# Mutating a nanobody against FliT

The binder, a 126-residue nanobody, covers a mostly helical surface of the flagellar protein FliT from Pseudidiomarina, where hydrophobic side chains lie among charged ones. All structures and outcomes here are computed rather than measured, so each change in binding reflects how a prediction model judges that mutant's interface.

Target sequence: MSYQALLEHSNKMLDSVRNGDWDTLIETEVEYVREVERLSYAESGVELSDEQKLQKMTLLHTIMDQDREIRERLIERRAKLEETLLSMQKKQQLEHSYRN

Starting binder: QVQLVESGGGLVQAGGSLRLSCAASGRTVSDYNMGWFRQAQGKEREFVATIFGSDGFTYYTNSVKGRFTISRDDATNTVYLQMNSLKPEDTAIYYCAANGKGKYVLAHRPDYMDYWGQGTQVTVSS

Predicted starting complex, target first:
Amino acid sequence: MSYQALLEHSNKMLDSVRNGDWDTLIETEVEYVREVERLSYAESGVELSDEQKLQKMTLLHTIMDQDREIRERLIERRAKLEETLLSMQKKQQLEHSYRN
Amino acid sequence: QVQLVESGGGLVQAGGSLRLSCAASGRTVSDYNMGWFRQAQGKEREFVATIFGSDGFTYYTNSVKGRFTISRDDATNTVYLQMNSLKPEDTAIYYCAANGKGKYVLAHRPDYMDYWGQGTQVTVSS
């Protein structure tokens, strides 16, 4: 298994977050983390060639850049959802107060 | 298991330099991915830089790339962050953090860091 497969999962997550497809993002995130663990085991005790190390470095930079954008968008979404929930709670409290 | 202590923070003028140190004890720094995070007042803690324990791969957030350099000295069990061309926007509490080598592409995610230092303040005046 290679870092290319990890990039494919990262691409899917990035597309999902950009399109607001949160269900796909959640499913792919689980697979992404599992793939990280699997790749770590597969690399244990394996010595990489200079060419393989350069490829790894390039792919890791791309993957981590994408993951950082994914997390930034998730933080923004969480903040927006918290704002909405607070607004709904305030409305329900006012309606309850007036009905009594 | 591993204990992290930051030092080297302070007040510096814009354009200046500082070098942060993260002394580790209890475990060897090369057994971990070591990173720096920062938190400005009123903001969430954000990733700055990491160095992988396995192969010494380094990764930086975009705003510090070319200005900051993360490095590791295995002989002193210490990780450094050399900060050059400092800007007022770099003002924050800087935290050293670590996670296990197998979590390497997750080493920029605060939620996946297992150990944290107490932090050191960096203030950049304009």

Numbering runs sequentially along each chain and follows no antibody scheme. At the start, the binder's CDR2 loop lies along target K56 to R68, while CDR3 reaches target residues including L6, Y32, V36 and D67. Each mutant is made from, and compared with, the best design so far, called the incumbent.

## S54→F

Does S54→F disrupt the binder's association with the target? No, predicted association is essentially unaffected, and the incumbent stays.

Binder S54, in CDR2, has no consistent partner. Phenylalanine reaches target K56 and L60, and binder Y104 also settles against that lysine. A ring suits these hydrocarbon-rich side chains, yet the added packing brings no clear benefit.

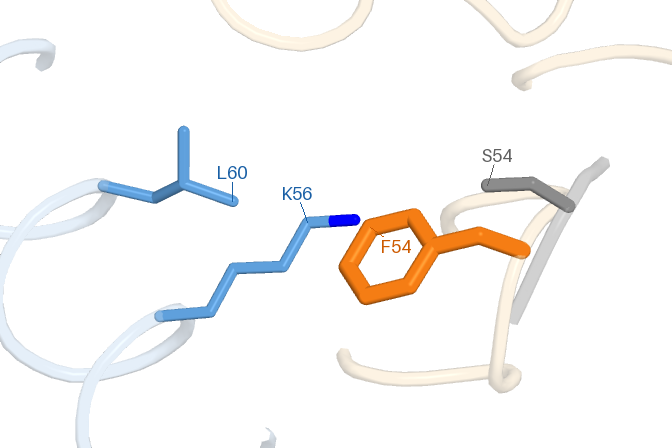
S54→F beside target K56 and L60, with the old side chain in gray, the new one in orange and target residues in blue. The close-ups each come from a single predicted structure, whose polar contacts are dashed; a bond that most other predictions lack is treated as absent in the text.

## T50→Y

With T50→Y, does the binder become less sticky toward the target? Yes, it is predicted to be less sticky, so T50 is kept.

This small CDR2 residue only grazes target M64. The tyrosine mutant cannot be placed reliably on the target, so its contacts are unknown. One possibility is that the position lacks room for a large ring.

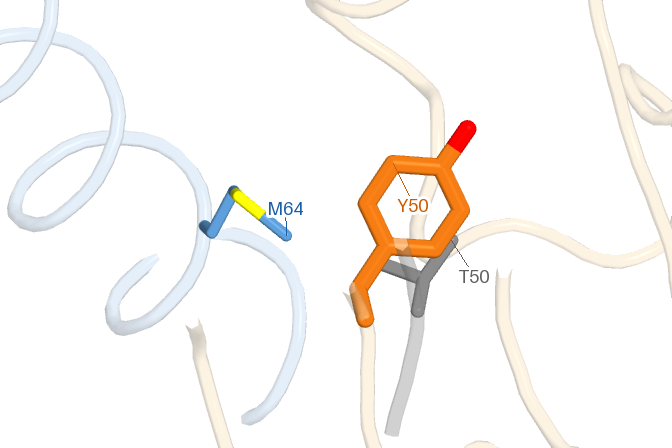
T50→Y beside target M64.

## F57→W + R109→H

Does F57→W + R109→H give better affinity than the incumbent has? No, predicted affinity is poorer, and neither mutation is kept.

In CDR2, tryptophan preserves the packing of binder F57 against target M57 and H61 and adds L60. In CDR3, binder R109 forms salt bridges with target E29 and D67, which the shorter, mostly neutral histidine only brushes. Binder Y112 gains a hydrogen bond to target E29. Losing the charge pairing may outweigh these gains, but the mutations are not tested separately.

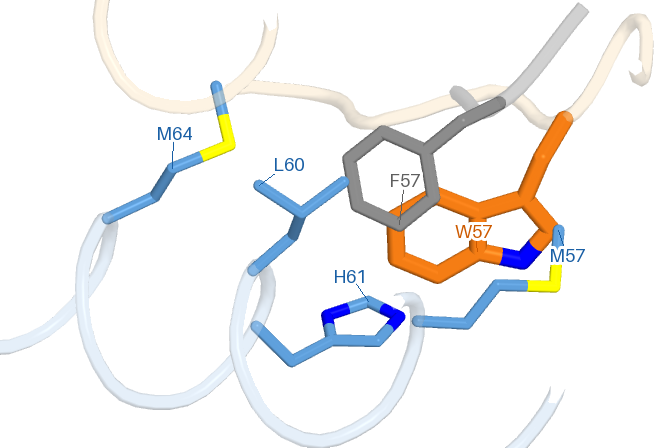
F57→W with target M57, L60, H61 and M64.

## L106→M + Y112→N

Does L106→M + Y112→N disrupt association with the target? No, modelled association is about the same, and the starting design remains the incumbent.

Both CDR3 residues are peripheral: binder L106 skims target Y32, V33 and V36, while binder Y112 skims target E29 and V33. Neither replacement holds a lasting contact, although binder T61 gains a hydrogen bond to target R68. There is probably little here to lose.

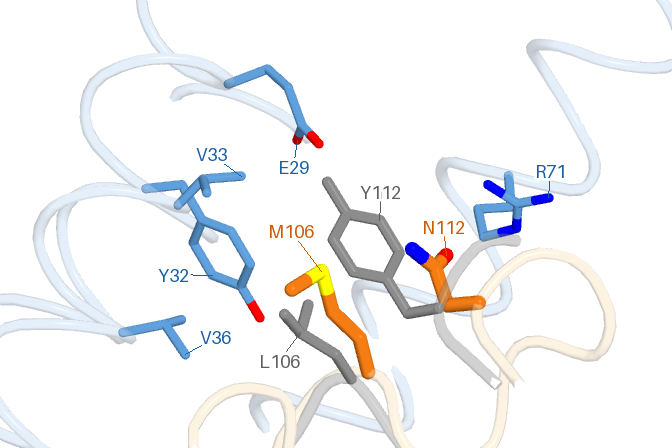
L106→M + Y112→N with target E29, Y32, V33, V36 and R71.

## Y59→S + R109→Y

With Y59→S + R109→Y, does the binder become less sticky? Yes, it is predicted to be far less sticky, and the pair is discarded.

Binder Y59, in CDR2, rests against target H61, M64 and D65 and hydrogen bonds to D65 and R68. Serine has a hydroxyl but little reach, while tyrosine at 109 lacks the charge for arginine's salt bridges. No dependable bound arrangement emerges, and either loss could be responsible.

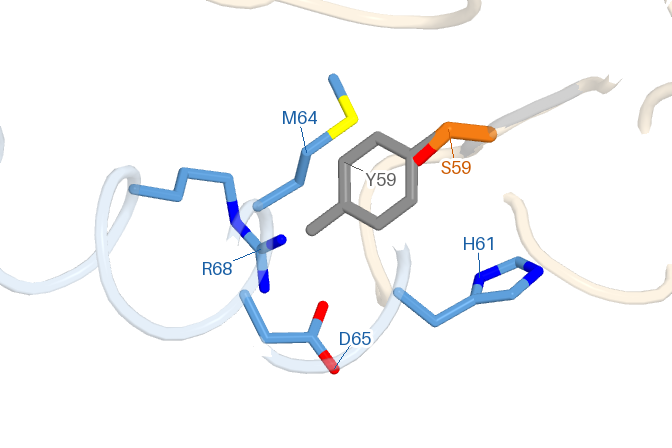
Y59→S, laid onto the earlier design's pose, with target H61, M64, D65 and R68.

## S54→F + L106→Y

Does S54→F + L106→Y give better affinity than the incumbent has? Yes, predicted affinity is better, and this mutant becomes the incumbent.

Binder F54 leans on target K56, where serine had no stable contact. Binder Y106, like the leucine before it, only skims target Y32, V33 and V36. New hydrogen bonds join the binder's T58 backbone, T61 and Y104 to target H61, R68 and E43 respectively, while binder R109 loses its bridge to target E29. Since S54→F alone is neutral, the gain presumably needs Y106, by itself or together with F54.

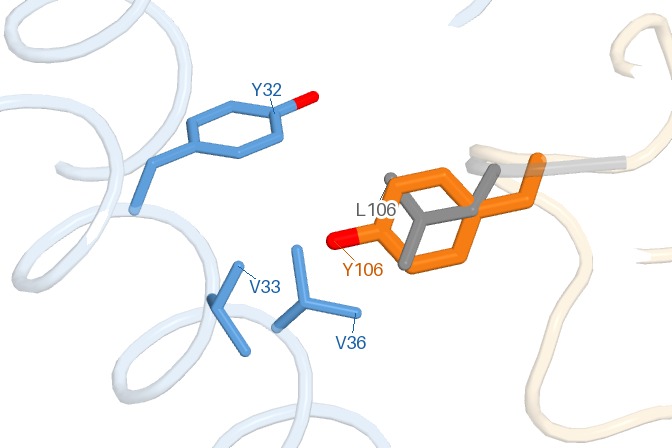
L106→Y beside target Y32, V33 and V36.

## F57→L

Does F57→L disrupt the binder's association with the target? No, computed association is about equal, so the incumbent keeps F57.

In the incumbent, this CDR2 ring lies against target K53 and M57. Leucine retains only the methionine contact, suggesting that a smaller hydrophobic side chain is enough here.

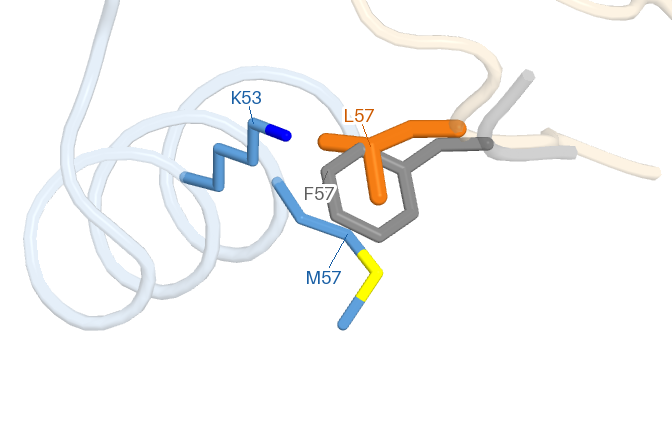
F57→L beside target K53 and M57.

## H108→M

With H108→M, does the binder become less sticky toward the target? Yes, it is expected to be much less sticky, and H108 stays.

Binder H108, in CDR3, sits against target M64, D67 and R68 and hydrogen bonds to D67. Methionine still touches M64 and D67 but cannot donate that bond. Binder T58 and Y59 also lose their hold on target H61, and a restored bridge from binder R109 to target E29 does not compensate. The buried edge of the acidic group probably needs a polar partner.

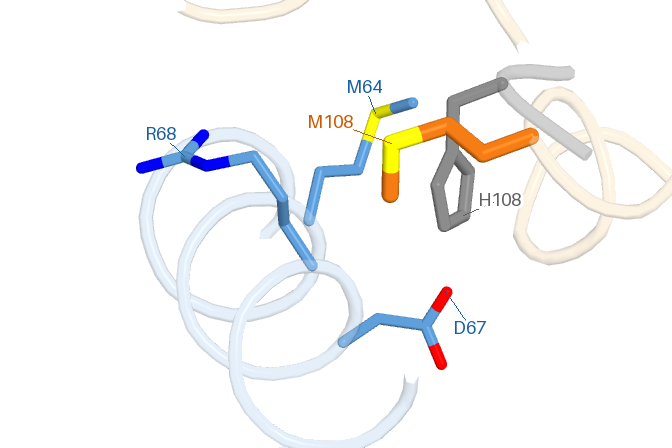
H108→M with target M64, D67 and R68.

## Y59→I

Does Y59→I give better affinity than the incumbent has? No, predicted affinity is far poorer, and the incumbent is unchanged.

Binder Y59 spans target H61, M64, D65 and R68, hydrogen bonding to the last two. Isoleucine, shorter and without a hydroxyl, meets only M64. The hydrogen bonds from binder T58 and T61 disappear too, so in this setting tyrosine appears to support a wider polar network.

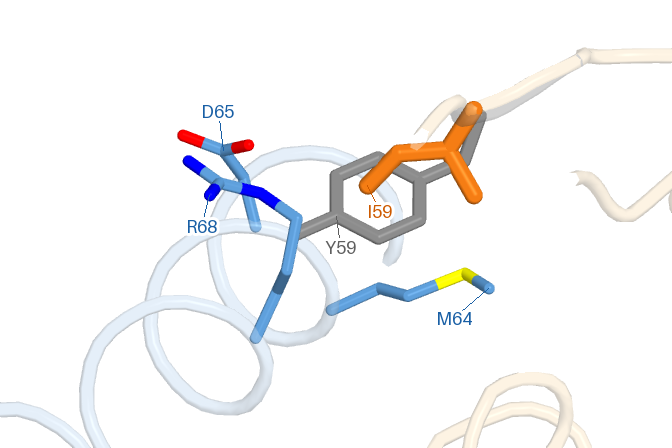
Y59→I, with the old binder laid onto the new pose, beside target M64, D65 and R68.

## T58→R

Does T58→R disrupt association with the target? Yes, predicted association is weakened, so T58 is retained.

This CDR2 residue hydrogen bonds to target H61 through its backbone. Arginine loses that bond, hardly meets H61 and finds no salt bridge. A side chain can influence how its own backbone sits, which may explain the loss.

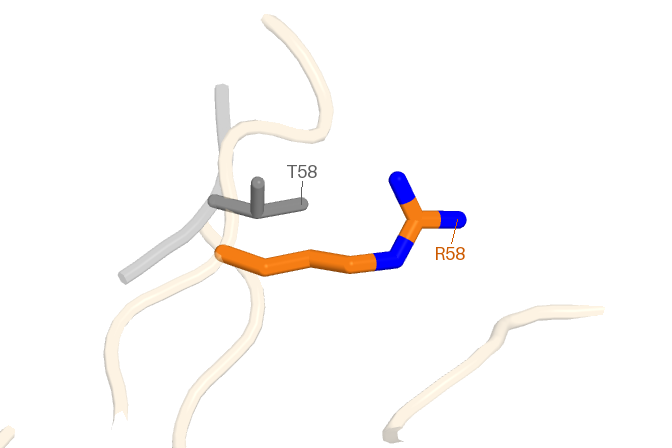
T58→R, with no target residue near enough to be drawn.

## F57→L + Y59→I + H108→M

With F57→L + Y59→I + H108→M, does the binder become less sticky? Yes, it is predicted to be far less sticky, and the set is dropped.

The mutant has no trustworthy placement from which to read contacts. It lacks the side chains that hydrogen bond to target D65 and R68 from position 59, and to target D67 from position 108. The result agrees with the heavy cost of Y59→I and H108→M individually.

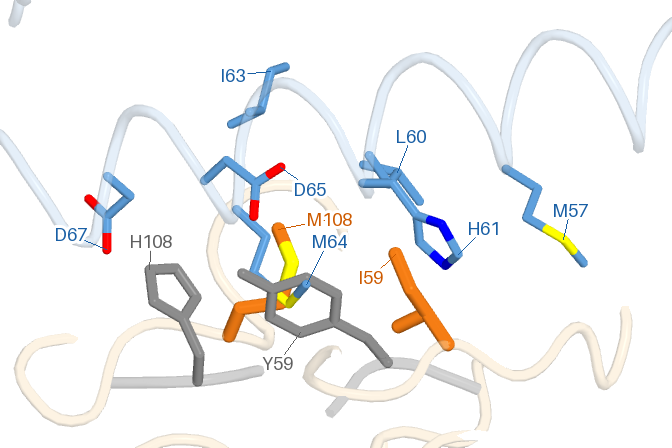
Y59→I + H108→M with target M57, L60, H61, I63, M64, D65 and D67.

## F57→L + K101→R + H108→M

Does F57→L + K101→R + H108→M give better affinity than the incumbent has? No, computed affinity is much poorer, and nothing is carried forward.

Binder position 101, in CDR3, has no regular partner as lysine or arginine, and binder L57 keeps the contact with target M57. Binder M108 again lacks the hydrogen bond to target D67. It is the likeliest cause, since H108→M alone also brings a large loss.

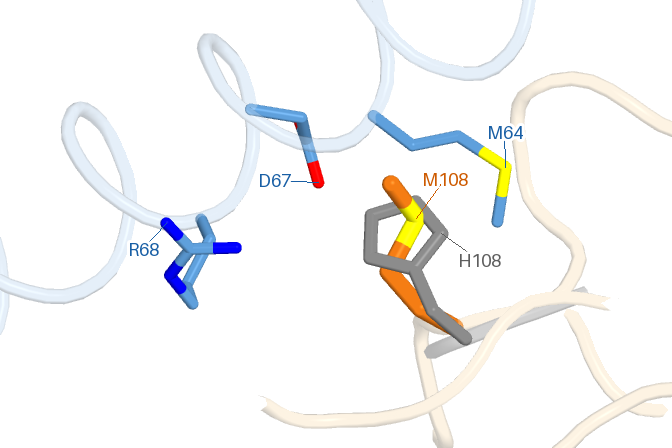
H108→M beside target M64, D67 and R68.

## F52→L + F57→L + H108→M

Does F52→L + F57→L + H108→M disrupt association? Yes, modelled association is severely disrupted, and the incumbent stands.

Binder F52, in CDR2, covers target L60 and M64 in the incumbent. Where the smaller leucine goes is unknown, because the mutant's pose is uncertain. H108→M could account for the loss by itself, so this says little about F52→L.

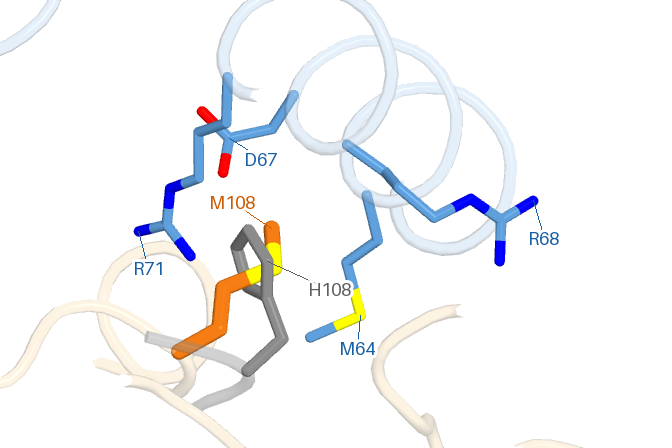
H108→M with target M64, D67, R68 and R71.

## F52→L + F57→L + Y59→I

With F52→L + F57→L + Y59→I, does the binder become less sticky? No, it is predicted to be stickier, and all three mutations enter the incumbent.

With these CDR2 rings replaced by smaller aliphatic side chains, the binder shifts. Its L52 only grazes target K56 and L60, while its L57 lies against target K53, K56 and M57. Binder I59 gives up tyrosine's hydrogen bonds and nestles against target L60, H61 and M64, and binder F54 reaches target E43 and S44.

Y59→I is very costly alone and F57→L is neutral, so the benefit seems to depend on context. Trimming the side chains together may allow a different fit, with binder H108 still bonded to target D67.

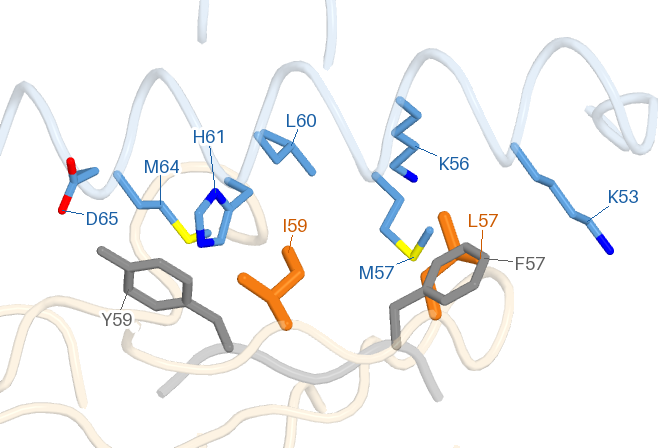
Y59→I + F57→L with target K53, K56, M57, L60, H61, M64 and D65.

## F54→S + H108→N + R109→Y

Does F54→S + H108→N + R109→Y give better affinity than the incumbent has? No, predicted affinity is poorer, and the mutant is set aside.

Binder S54 trades the ring's packing against target E43 and S44 for a hydrogen bond to K56. Binder N108 touches target M64 but, although polar, makes no bond to D67. Binder Y109 lies against target D67 and R71, replacing the salt bridge to D67 with a hydrogen bond. A looser hold on that aspartate may contribute, but no single cause is isolated.

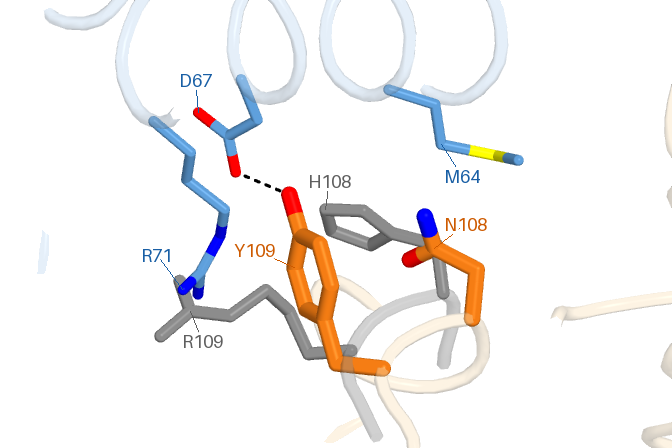
R109→Y + H108→N beside target M64, D67 and R71.

## G56→M

Does G56→M disrupt the binder's association with the target? No, association is predicted to improve, and M56 joins the incumbent.

Neither glycine nor methionine at this CDR2 position holds a target contact, so direct packing does not explain the gain. Elsewhere, binder framework residue E44 forms a salt bridge with target R71, framework F47 meets target M64, and binder Y106 settles against target Y32. Binder R109 also escapes the like charge of target R71. Replacing a flexible glycine may subtly change how the binder sits.

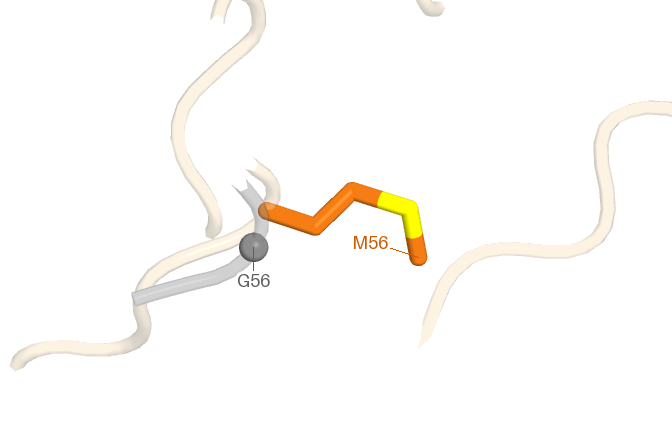
G56→M, with no target residue close enough to be shown.

## Y104→D + V105→Y + Y106→I

With Y104→D + V105→Y + Y106→I, does the binder become less sticky? Yes, it is expected to be less sticky, so CDR3 stays as it is.

Binder Y104 lies against target E43, K56 and L60 and hydrogen bonds to E43. Aspartate bridges to K56 but brings negative charge near E43. Binder Y105 spreads beyond valine's hydrophobic patch to target L39, E43, K56, L59 and L60, while binder I106 keeps the contacts with target Y32 and V36. Binder F54 leaves target E43 and S44. Repulsion or crowding may outweigh the wider contact, though these mutations are only tested together.

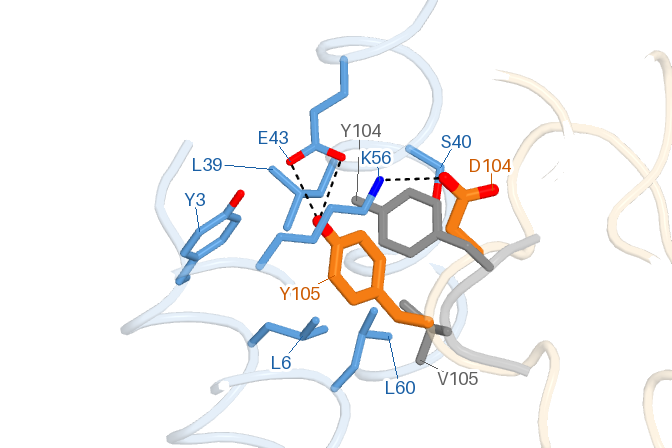
V105→Y + Y104→D with target Y3, L6, L39, S40, E43, K56 and L60.

## I59→Y + Y106→L

Does I59→Y + Y106→L give better affinity than the incumbent has? No, predicted affinity is far poorer, and neither reversion is kept.

Binder Y59 recovers hydrogen bonds to target D65 and R68 but gives up isoleucine's packing against M57, L60 and H61. Binder L106 keeps target V36 and loses Y32. The pose shifts, taking binder F47 off target M64 and binder F54 off target E43 and S44. Tyrosine may no longer suit the remodelled CDR2, although position 106 could share the blame.

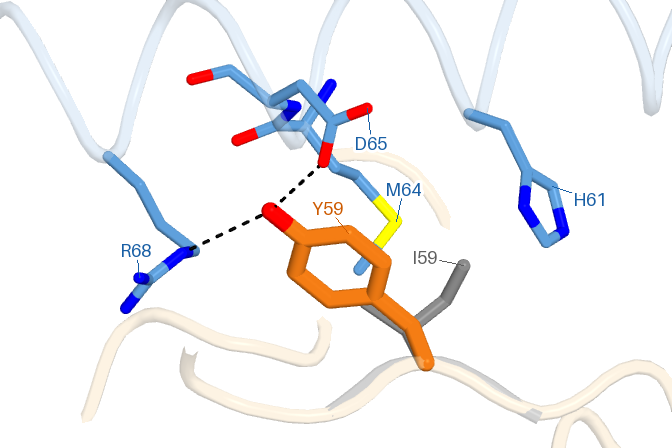
I59→Y, with the old binder laid onto the new pose, beside target H61, M64, D65 and R68.

## F52→L + S54→F + G56→M + F57→L + Y59→I + L106→Y

The best design overall is the incumbent established by G56→M, which carries these six mutations. Its predicted binding is far better than the starting binder's, and its interface is modelled with confidence.

Final binder: QVQLVESGGGLVQAGGSLRLSCAASGRTVSDYNMGWFRQAQGKEREFVATILGFDMLTIYTNSVKGRFTISRDDATNTVYLQMNSLKPEDTAIYYCAANGKGKYVYAHRPDYMDYWGQGTQVTVSS

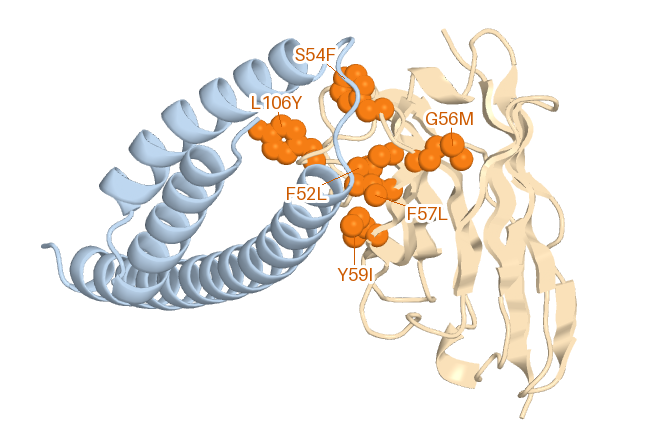
The whole final complex, with the target in pale blue, the binder in pale orange and side chains that differ from the start as orange spheres.

In CDR3, the predictions favor histidine at 108, packing against target M64 while hydrogen bonding to D67, with positively charged R109 beside it. The favored loop also has Y104 bonded to target E43, compact hydrophobic V105 against target L6, Y32 and V36, and Y106 at the edge of that patch. Of these positions, only 108 is tested alone.

In CDR2, they favor aliphatic L52, L57 and I59 as a set, facing the target helix from K53 to H61. They also favor methionine over glycine at binder position 56, apparently indirectly, and accommodate aromatic F54 against target E43 and S44.

The predictions argue against losing the hydrogen bond from binder H108, placing tyrosine at 50 or arginine at 58, and combining an acidic 104 with a bulky 105. They also discourage replacing binder Y59 on its own: isoleucine is favored there only alongside the smaller side chains at 52 and 57.